The starting design is an 80-residue minibinder whose three helices and connecting loops lie against a ricin B lectin domain-containing protein from Streptomyces.

Target sequence: MSTEGTYTPFGGELERGVKYAVQWRADPRYVLCGDLTHGVVDVRDRATAAERDYAWHIDAATGTVTLAAAADEHTPRVLTLLLGRTGLRPVLRRLVSPRVSTQRWNWTGRALMSHNQPADDKLAVHVGDRSADGGYGLRMVLPTGGVPAHEWQLLRSAA

Starting binder: SNDPYRLTFPQVRRLALDLFLAVVKEAKENGLKAADAAESVYGDDDDGDNDPSATPEHKAQTAGLRQFFKDPIAYIAAQE

Here is the predicted structure of the unmutated complex.
């Protein structure tokens, strides 16, 4: 098993059980992170974040995006579209079923898109405002081409 | 503040309604309890909803929308 944090840019076909980091194109220091304790998803500097917080399994067949650290739990924790207090937001919740579209996502090669919307209304995961703790929050937006704030680069773990 | 990517409240309302109806349909098709499926969309958000750029008006409008959808079983039953 290779060392924690050995991740390289990836543009190929997604493989089940492989760990991916989801790097922000606007500032490649930052990656998509989950917090299992609070069920939140945010964007943190990879250099200071623990791998358990930014390593994801992305399953193209089911569309689930699972925090790899929780993959062996009785109920995995997956990226979920929620109507939060300030709008539609990605969060980390227990998987209800692999068929529930609030927990299904499409990776386009650059964007992480909601599954359960008409094609013209599909929402992209977008880096929002800076958090008090120095990271960034997330929100859902209707995508506009060439906007780095909702564009991402997958990094694949060597392990 | 001025954020050109923030969804307007009418957009949020339409998208949230579309999402709710899709979740109800999927719950019926997949044998899920409607309440469990709806919880994944409209459950309490006690974590990390900390967008400081959201105006008080936007927050109030979104809270009203969430209140409308807090009883998805009663809402679904009323749609028969």
């Amino acid at each position: 098993m290779s060392t924690e944090g050995t991740y390289t840019p990836f543009g190929g076909e997604l493989e089940r059980g492989v760990k991916y980091a989801v790097q922000w194109r606007a500032d490649p220091r930052y990656v998509l992170c989950g917090d299992l304790t609070h069920g939140v998803v945010d964007v943190r500097d990879r250099a200071t974040a623990a791998e358990r917080d930014y390593a994801w399994h992305i399953d193209a067949a089911t569309g689930t995006v699972t925090l790899a650290a929780a993959a062996d739990e009785h109920t995995p924790r997956v990226l979920t579209l929620l109507l939060g207090r300030t709008g539609l937001r990605p969060v980390l919740r227990r998987l209800v079923s692999p068929r529930v579209s609030t927990q299904r996502w499409n990776w386009t090669g650059r964007a992480l898109m909601s599954h359960n919307q008409p094609a013209d209304d599909k929402l992209a995961v977008h880096v929002g405002d800076r958090s008090a703790d120095g990271g960034y929050g997330l929100r859902m937006v209707l995508p506009t081409g060439g906007v780095p704030a909702h564009e991402w680069q997958l990094l694949r773990s060597a392990a | 503040s001025n954020d050109p990517y923030r969804l307007t409240f009418p957009q949020v309302r339409r998208l949230a309604l579309d999402l709710f109806l899709a979740v109800v349909k999927e719950a019926k098709e997949n044998g899920l309890k409607a309440a469990d499926a709806a919880e994944s969309v409209y459950g309490d958000d006690d974590d990390g909803d900390n967008d400081p750029s959201a105006t008080p008006e936007h927050k109030a409008q979104t809270a009203g929308l969430r209140q409308f959808f807090k009883d998805p079983i009663a809402y679904i039953a009323a749609q028969e």

Hydrophobic side chains from the binder's first and third helices gather around target Leu81, Leu83 and Leu88, while the second helix runs past target Thr102. The acidic loop after that helix meets target Arg85, Thr86 and Arg89, and the binder's N-terminal stretch reaches across to target Val141 and Leu142. All structures and effects here come from a computational model, so they are plausible predictions that no experiment has checked.

The first variant, Ser40→Leu, replaces a serine on the second helix that hydrogen-bonds to target Thr102. It is predicted to boost binding and becomes the baseline for further mutations. The leucine gives up that bond and settles against target Val96, Val100 and Gln103, while binder Asp36 and Glu39 gain salt bridges to target Arg94. Covering the valines is probably worth more than the small polar contact.

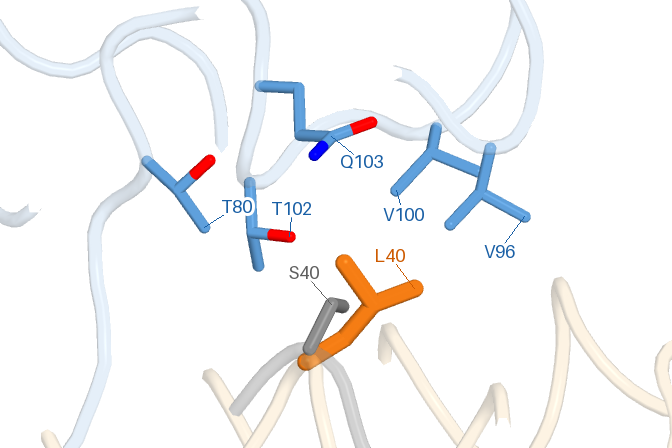
Ser40→Leu, with the old side chain in gray, the new one in orange, and target residues including Val96, Val100, Thr102 and Gln103 in blue. Each close-up shows one of several predicted models, with close polar atoms joined by dashes; the description keeps to bonds found in a majority of the models.

Asp36→Asn takes the charge off a residue now paired with target Arg94. Predicted binding stays about the same, and the baseline keeps its aspartate. The asparagine has no lasting contact with the target, which suggests that the salt bridge contributes little.

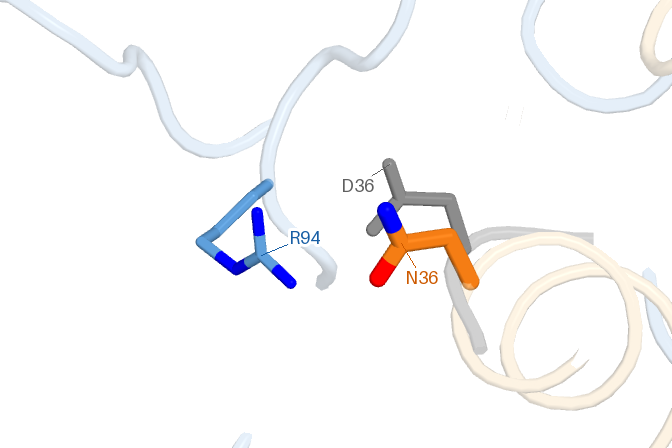
Asp36→Asn beside target Arg94.

In the loop after the second helix, Tyr42→Leu replaces a ring that only grazes target Leu82, Leu83 and Arg93. The model predicts a boost in binding, so the mutation is carried forward. The leucine rests against target Leu83, and binder Arg66 gains a hydrogen bond to that residue's backbone. A compact aliphatic group seems to fit here more snugly than the ring.

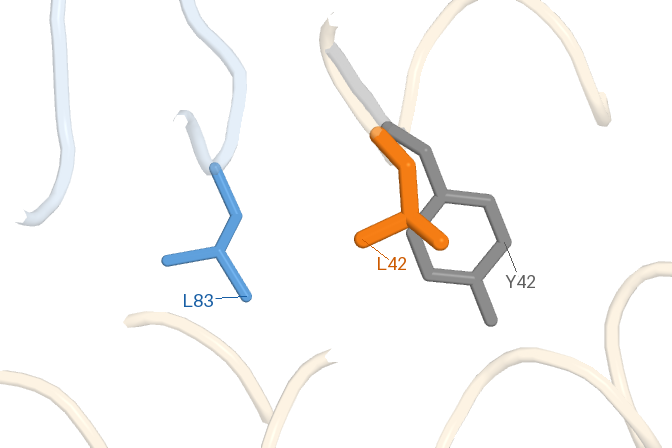
Tyr42→Leu next to target Leu83.

Leu19→Arg puts a charge on the first helix, where the leucine touches target Leu81, Leu82 and Thr102. This is predicted to diminish binding sharply, and the variant is set aside. The model cannot place the binder reliably, so there are no new contacts to read. In this sequence, the likely cost is losing hydrophobic cover over the target leucines with nothing to replace it.

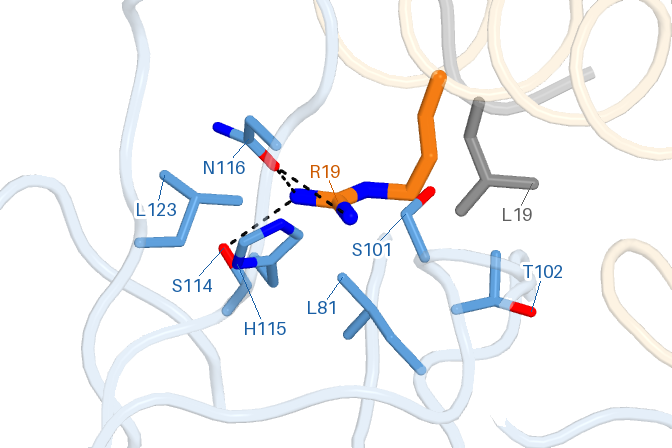
Leu19→Arg among target Leu81, Ser101, Thr102 and His115.

Further along that helix, Glu26→Arg reverses the charge of a residue that lies against target Val100 and hydrogen-bonds to the side chain and backbone of target Ser101. Binding is predicted to diminish, so Glu26 stays. The arginine still touches Val100, but it loses the hydrogen bonds and brings its positive charge close to target Arg99. Either effect could account for the decline.

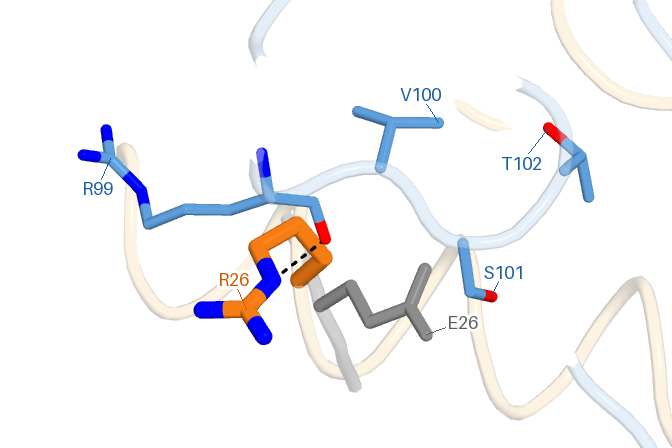
Glu26→Arg with target Arg99, Val100 and Ser101.

Asp49→Glu lengthens a loop residue that hydrogen-bonds to the backbone of target Arg85 and Thr86 and to the Thr86 hydroxyl, and also pairs with target Arg89. The mutation is predicted to diminish binding and is dropped. Glutamate makes the same contacts, and the only loss elsewhere is between binder Leu7 and target Val141, so the contacts offer no clear explanation.

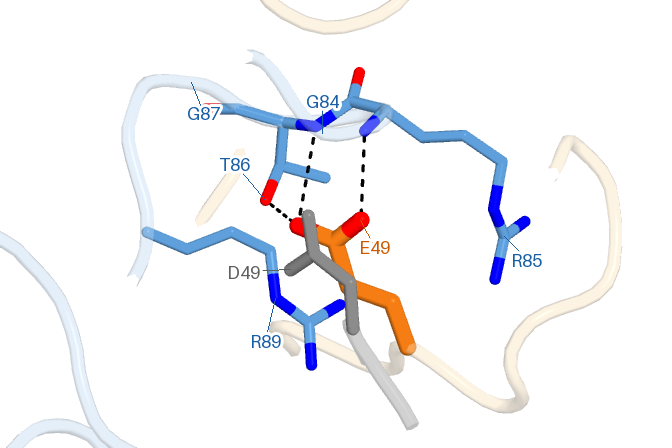
Asp49→Glu near target Arg85, Thr86 and Arg89.

In the same loop, Asp44→Gln neutralizes a side chain that just brushes target Arg93. The prediction is essentially unchanged, and the baseline stands. Glutamine sits just as loosely by the arginine, so the negative charge appears dispensable here.

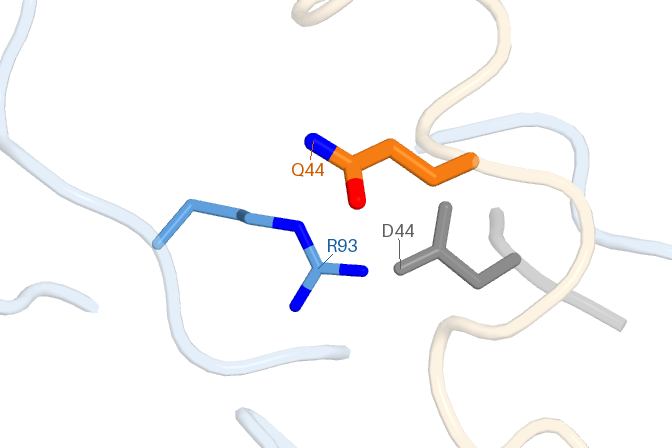
Asp44→Gln beside target Arg93.

Asp44→Trp places a large aromatic ring at that same peripheral spot by target Arg93. It is predicted to diminish binding greatly and is discarded, with no dependable arrangement of the complex emerging. Since glutamine is tolerated, the trouble probably lies in the ring's bulk or hydrophobicity, which may disturb the loop.

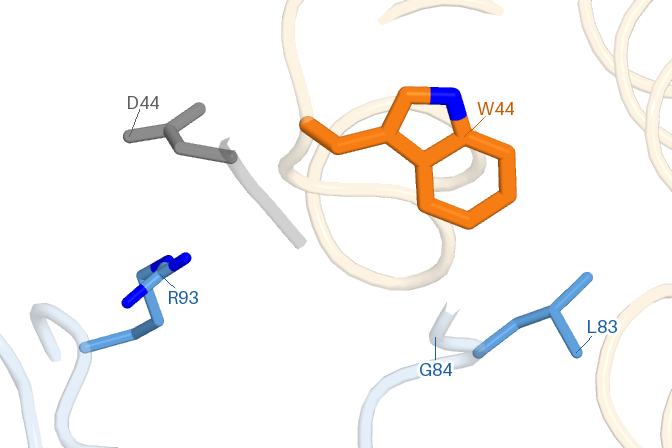
Asp44→Trp with target Leu83, Gly84 and Arg93.

Asp49→Leu removes the carboxylate that engages target Arg85, Thr86 and Arg89. Predicted binding diminishes steeply, and the aspartate is retained. The binder no longer finds a well-defined position. Leucine branches much as aspartate does, but its side chain can form neither hydrogen bonds nor a salt bridge, which points to those polar interactions as an anchor.

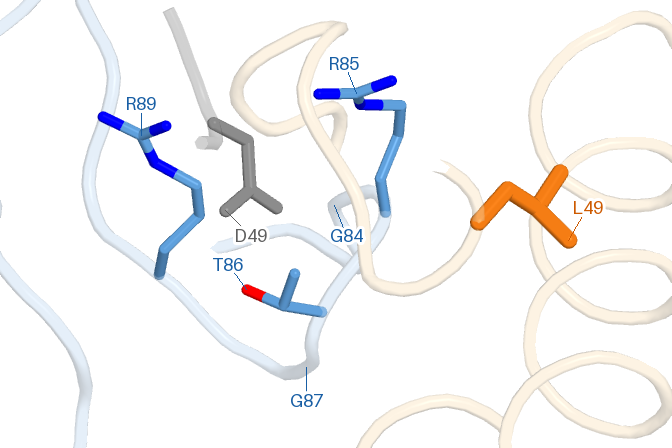
Asp49→Leu overlaid on the baseline pose, near target Arg85, Thr86 and Arg89.

The next variant combines Ala16→Leu + Leu40→Gly + Ala54→Leu + Phe69→Ile. In the baseline, Ala16 and Phe69 touch target Leu83, Ala54 touches target Thr86, and Leu40 covers target Val96, Val100 and Gln103. Together the mutations are predicted to diminish binding severely, and the set is rejected without a trustworthy model of the complex. Glycine removes a hydrophobic contact and may loosen the helix, while leucines could crowd the alanine sites, but this variant cannot separate those effects.

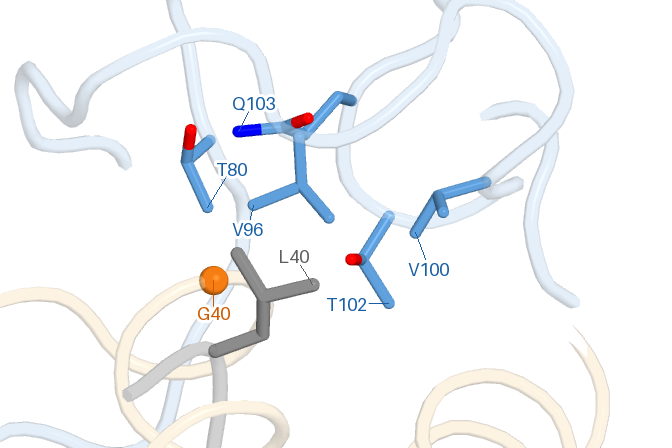
Leu40→Gly from the combined variant, overlaid on the baseline pose by target Val96, Val100 and Gln103.

Asp47→Ile exchanges a loop aspartate, salt-bridged to target Arg93, for a branched hydrophobic residue. This is predicted to diminish binding by a wide margin, leaving the baseline as it is. The binder's placement becomes uncertain, plausibly because the charge pair helps hold the acidic loop against the target.

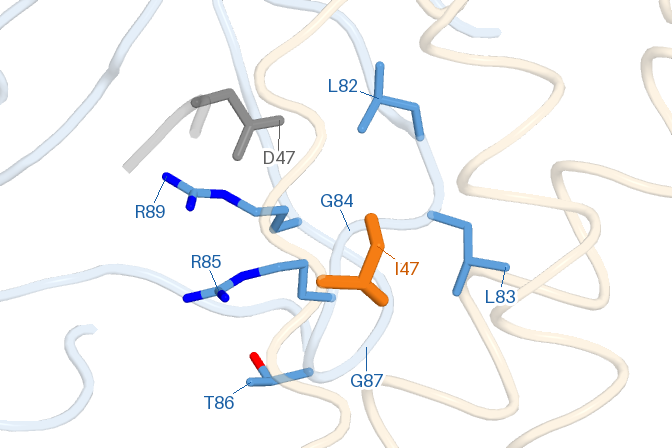
Asp47→Ile superimposed on the baseline pose, with target Leu82 through Gly87 and Arg89.

Back on the second helix, Asp36→Leu puts a hydrophobic group in place of the partner of target Arg94. The model predicts no appreciable change in binding, and the mutation is not kept. Leucine finds no stable partner, and binder Ala16, Leu32 and Thr62 lose packing contacts at little apparent cost. As with asparagine, position 36 seems to matter little.

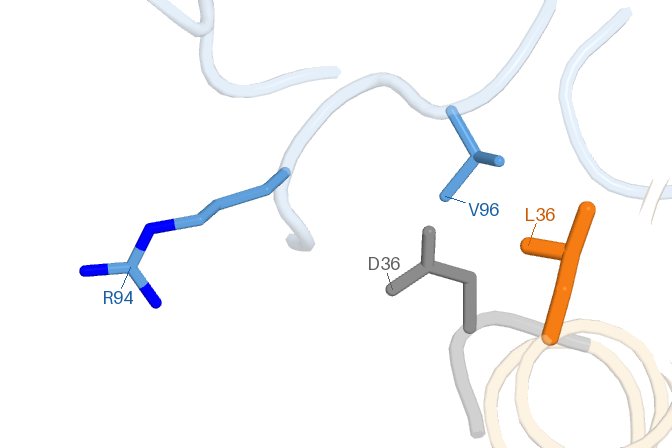
Asp36→Leu near target Arg94 and Val96.

Leu19→Tyr brings an aromatic ring to the leucine's site against target Leu81, Leu82 and Thr102. Binding is predicted to diminish drastically, so the baseline is unchanged. No convincing bound structure results. The rigid ring and its hydroxyl may be unable to reproduce the leucine's close fit against this patch.

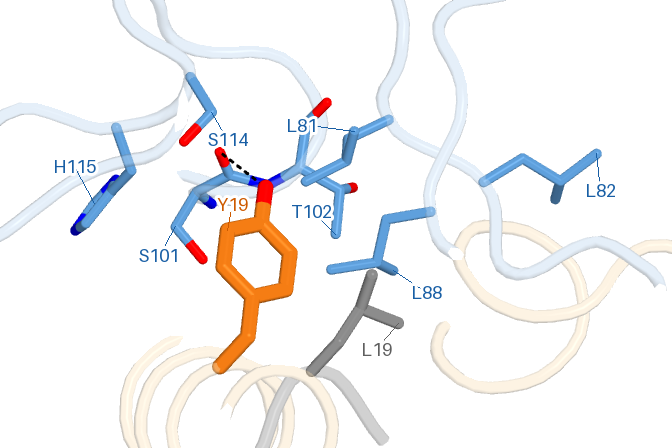
Leu19→Tyr among target Leu81, Leu82, Leu88 and Thr102.

Phe69→Ile, now on its own, trims a third-helix residue that leans on target Leu83. It is predicted to boost binding and joins the baseline. Isoleucine only skims Leu83, and binder Ser53 loses a backbone hydrogen bond to target Asp129, so the contacts do not explain the gain. The result does suggest that the earlier combination suffered from its other mutations.

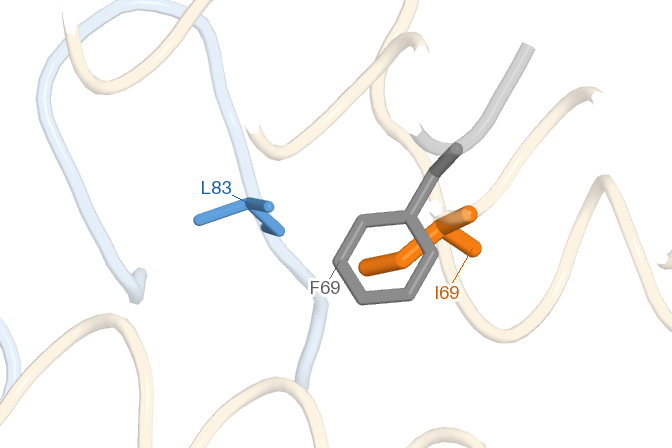
Phe69→Ile next to target Leu83.

Arg6→Tyr + Leu32→Ile + Glu39→Lys + Ala54→Lys alters widely separated parts of the binder. Arg6 forms a salt bridge with target Asp129 while lying near target Arg139, Leu32 touches target Val96, Glu39 pairs with target Arg94, and Ala54 sits against target Thr86. The combination is predicted to diminish binding heavily and is not adopted. The model settles on no clear binding mode. New lysines facing an arginine-rich surface are a reasonable suspect, though no single mutation can be blamed.

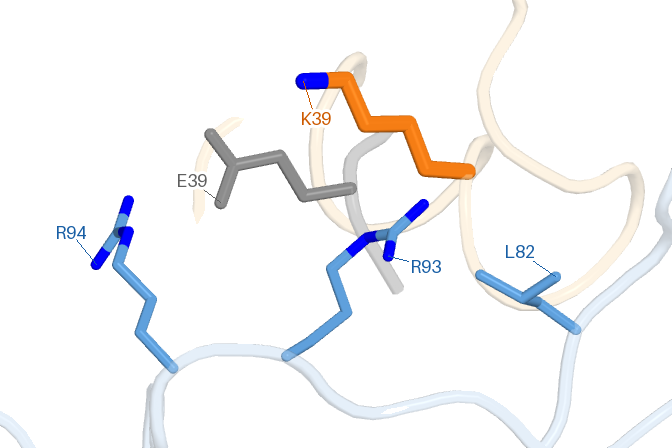
Glu39→Lys from the combined variant, placed on the baseline pose beside target Leu82, Arg93 and Arg94.

Another combination is Leu19→Arg + His58→Phe + Thr62→Val + Phe68→Glu. Beforehand, Leu19 touches target Leu81 and Thr102, His58 hydrogen-bonds to the backbone of target Thr86, Thr62 lies against target Arg85 and Thr86, and Phe68 has no persistent target contact. This set is predicted to boost binding, and all of it enters the baseline.

Arg19 now hydrogen-bonds to target Ser101 and the backbone of target His115, and lies along target Asn116 and Gln117. Binder Phe20 gains contact with target Leu81, Leu82 and Leu83. On the third helix, Val62 meets target Leu83 and Arg85, Phe58 makes only glancing contact, and Glu68 remains unengaged. Arginine alone at position 19 fared very poorly, so its effect appears to depend on the surrounding sequence, which now also includes Ile69. Perhaps these changes let Phe20 take over the hydrophobic role of Leu19, but the credit cannot be assigned to any one of them.

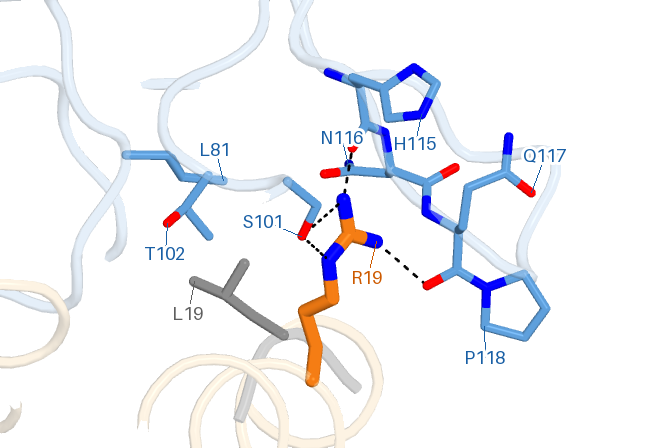
Leu19→Arg in the combined variant, with target Leu81, Ser101, His115, Asn116 and Gln117.

Leu42→Tyr restores the starting residue where leucine rests on target Leu83. The reversal is predicted to diminish binding strongly, so Leu42 stays. Tyrosine again hardly reaches target Leu82 and Leu83. Binder Arg19 also trades its hydrogen bond to target Ser101 for contact with target Leu81, which binder Phe20 no longer touches. The fit at position 42 thus seems to influence packing across this patch.

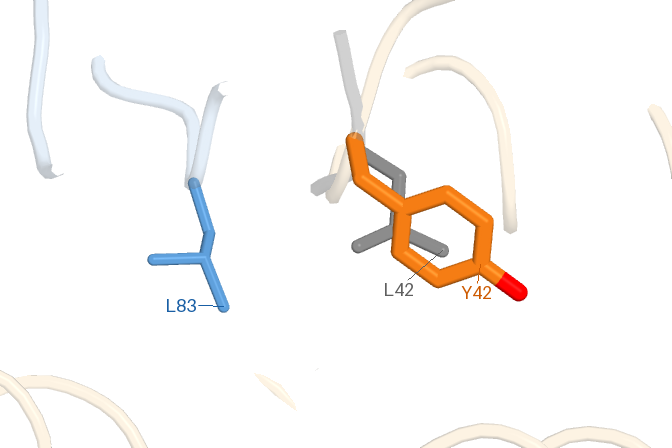
Leu42→Tyr beside target Leu83.

Asp47→Trp replaces an aspartate that, in this baseline, pairs with target Arg93, touches target Val91 and makes a backbone hydrogen bond to target Arg89. Predicted binding is greatly diminished, and the variant is dropped. As with isoleucine, the complex is too uncertain to interpret. Both results suggest that this site needs the charge or small size of aspartate.

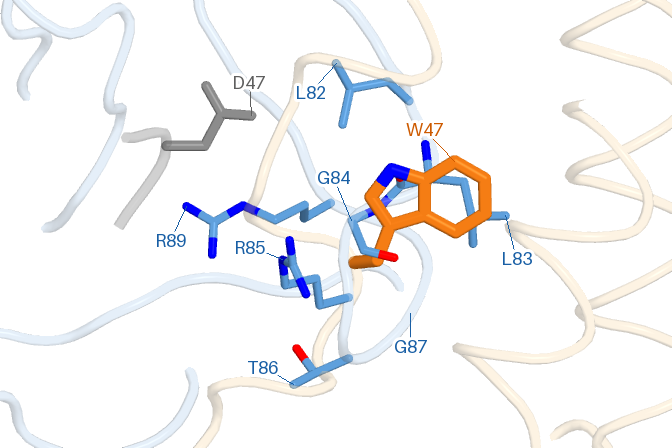
Asp47→Trp overlaid on the baseline pose, with target Leu82 through Gly87 and Arg89.

The best design of the series carries Leu19→Arg + Ser40→Leu + Tyr42→Leu + His58→Phe + Thr62→Val + Phe68→Glu + Phe69→Ile. It is predicted to bind far better than the starting design, and its interface is modelled with confidence.

Final binder: SNDPYRLTFPQVRRLALDRFLAVVKEAKENGLKAADAAELVLGDDDDGDNDPSATPEFKAQVAGLRQEIKDPIAYIAAQE

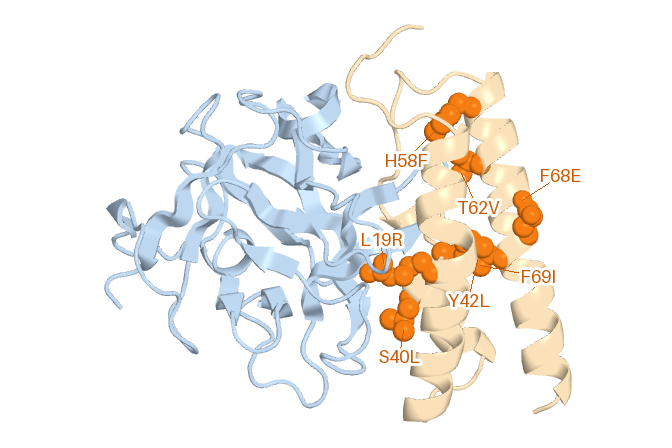
The final complex, with the target in pale blue, the binder in pale orange and the side chains that differ from the start as orange spheres.

Against this target, the predictions favor a closely fitted hydrophobic center around target Leu83, supplied by binder Phe20, Leu42, Val62 and Leu65 and secured by backbone hydrogen bonds from binder Val41 and Gly43. Aliphatic side chains do better than the aromatic ones tried at binder positions 42 and 69, and leucine does better than serine at position 40, near target Val96. Position 19 favors leucine over tyrosine or arginine as a lone change. Arginine is favored there only alongside the third-helix mutations, with Phe20 covering the target leucines.

Beside that center, the predictions favor an acidic loop facing the target's arginines, with binder Asp47 pairing with target Arg93 and binder Asp49 holding target Arg85, Thr86 and Arg89. Even glutamate falls short at position 49. The charges at binder positions 36 and 44 appear optional. The changes to avoid are hydrophobic replacements at 47 or 49, tryptophan at 44, and arginine in place of Glu26 next to target Arg99.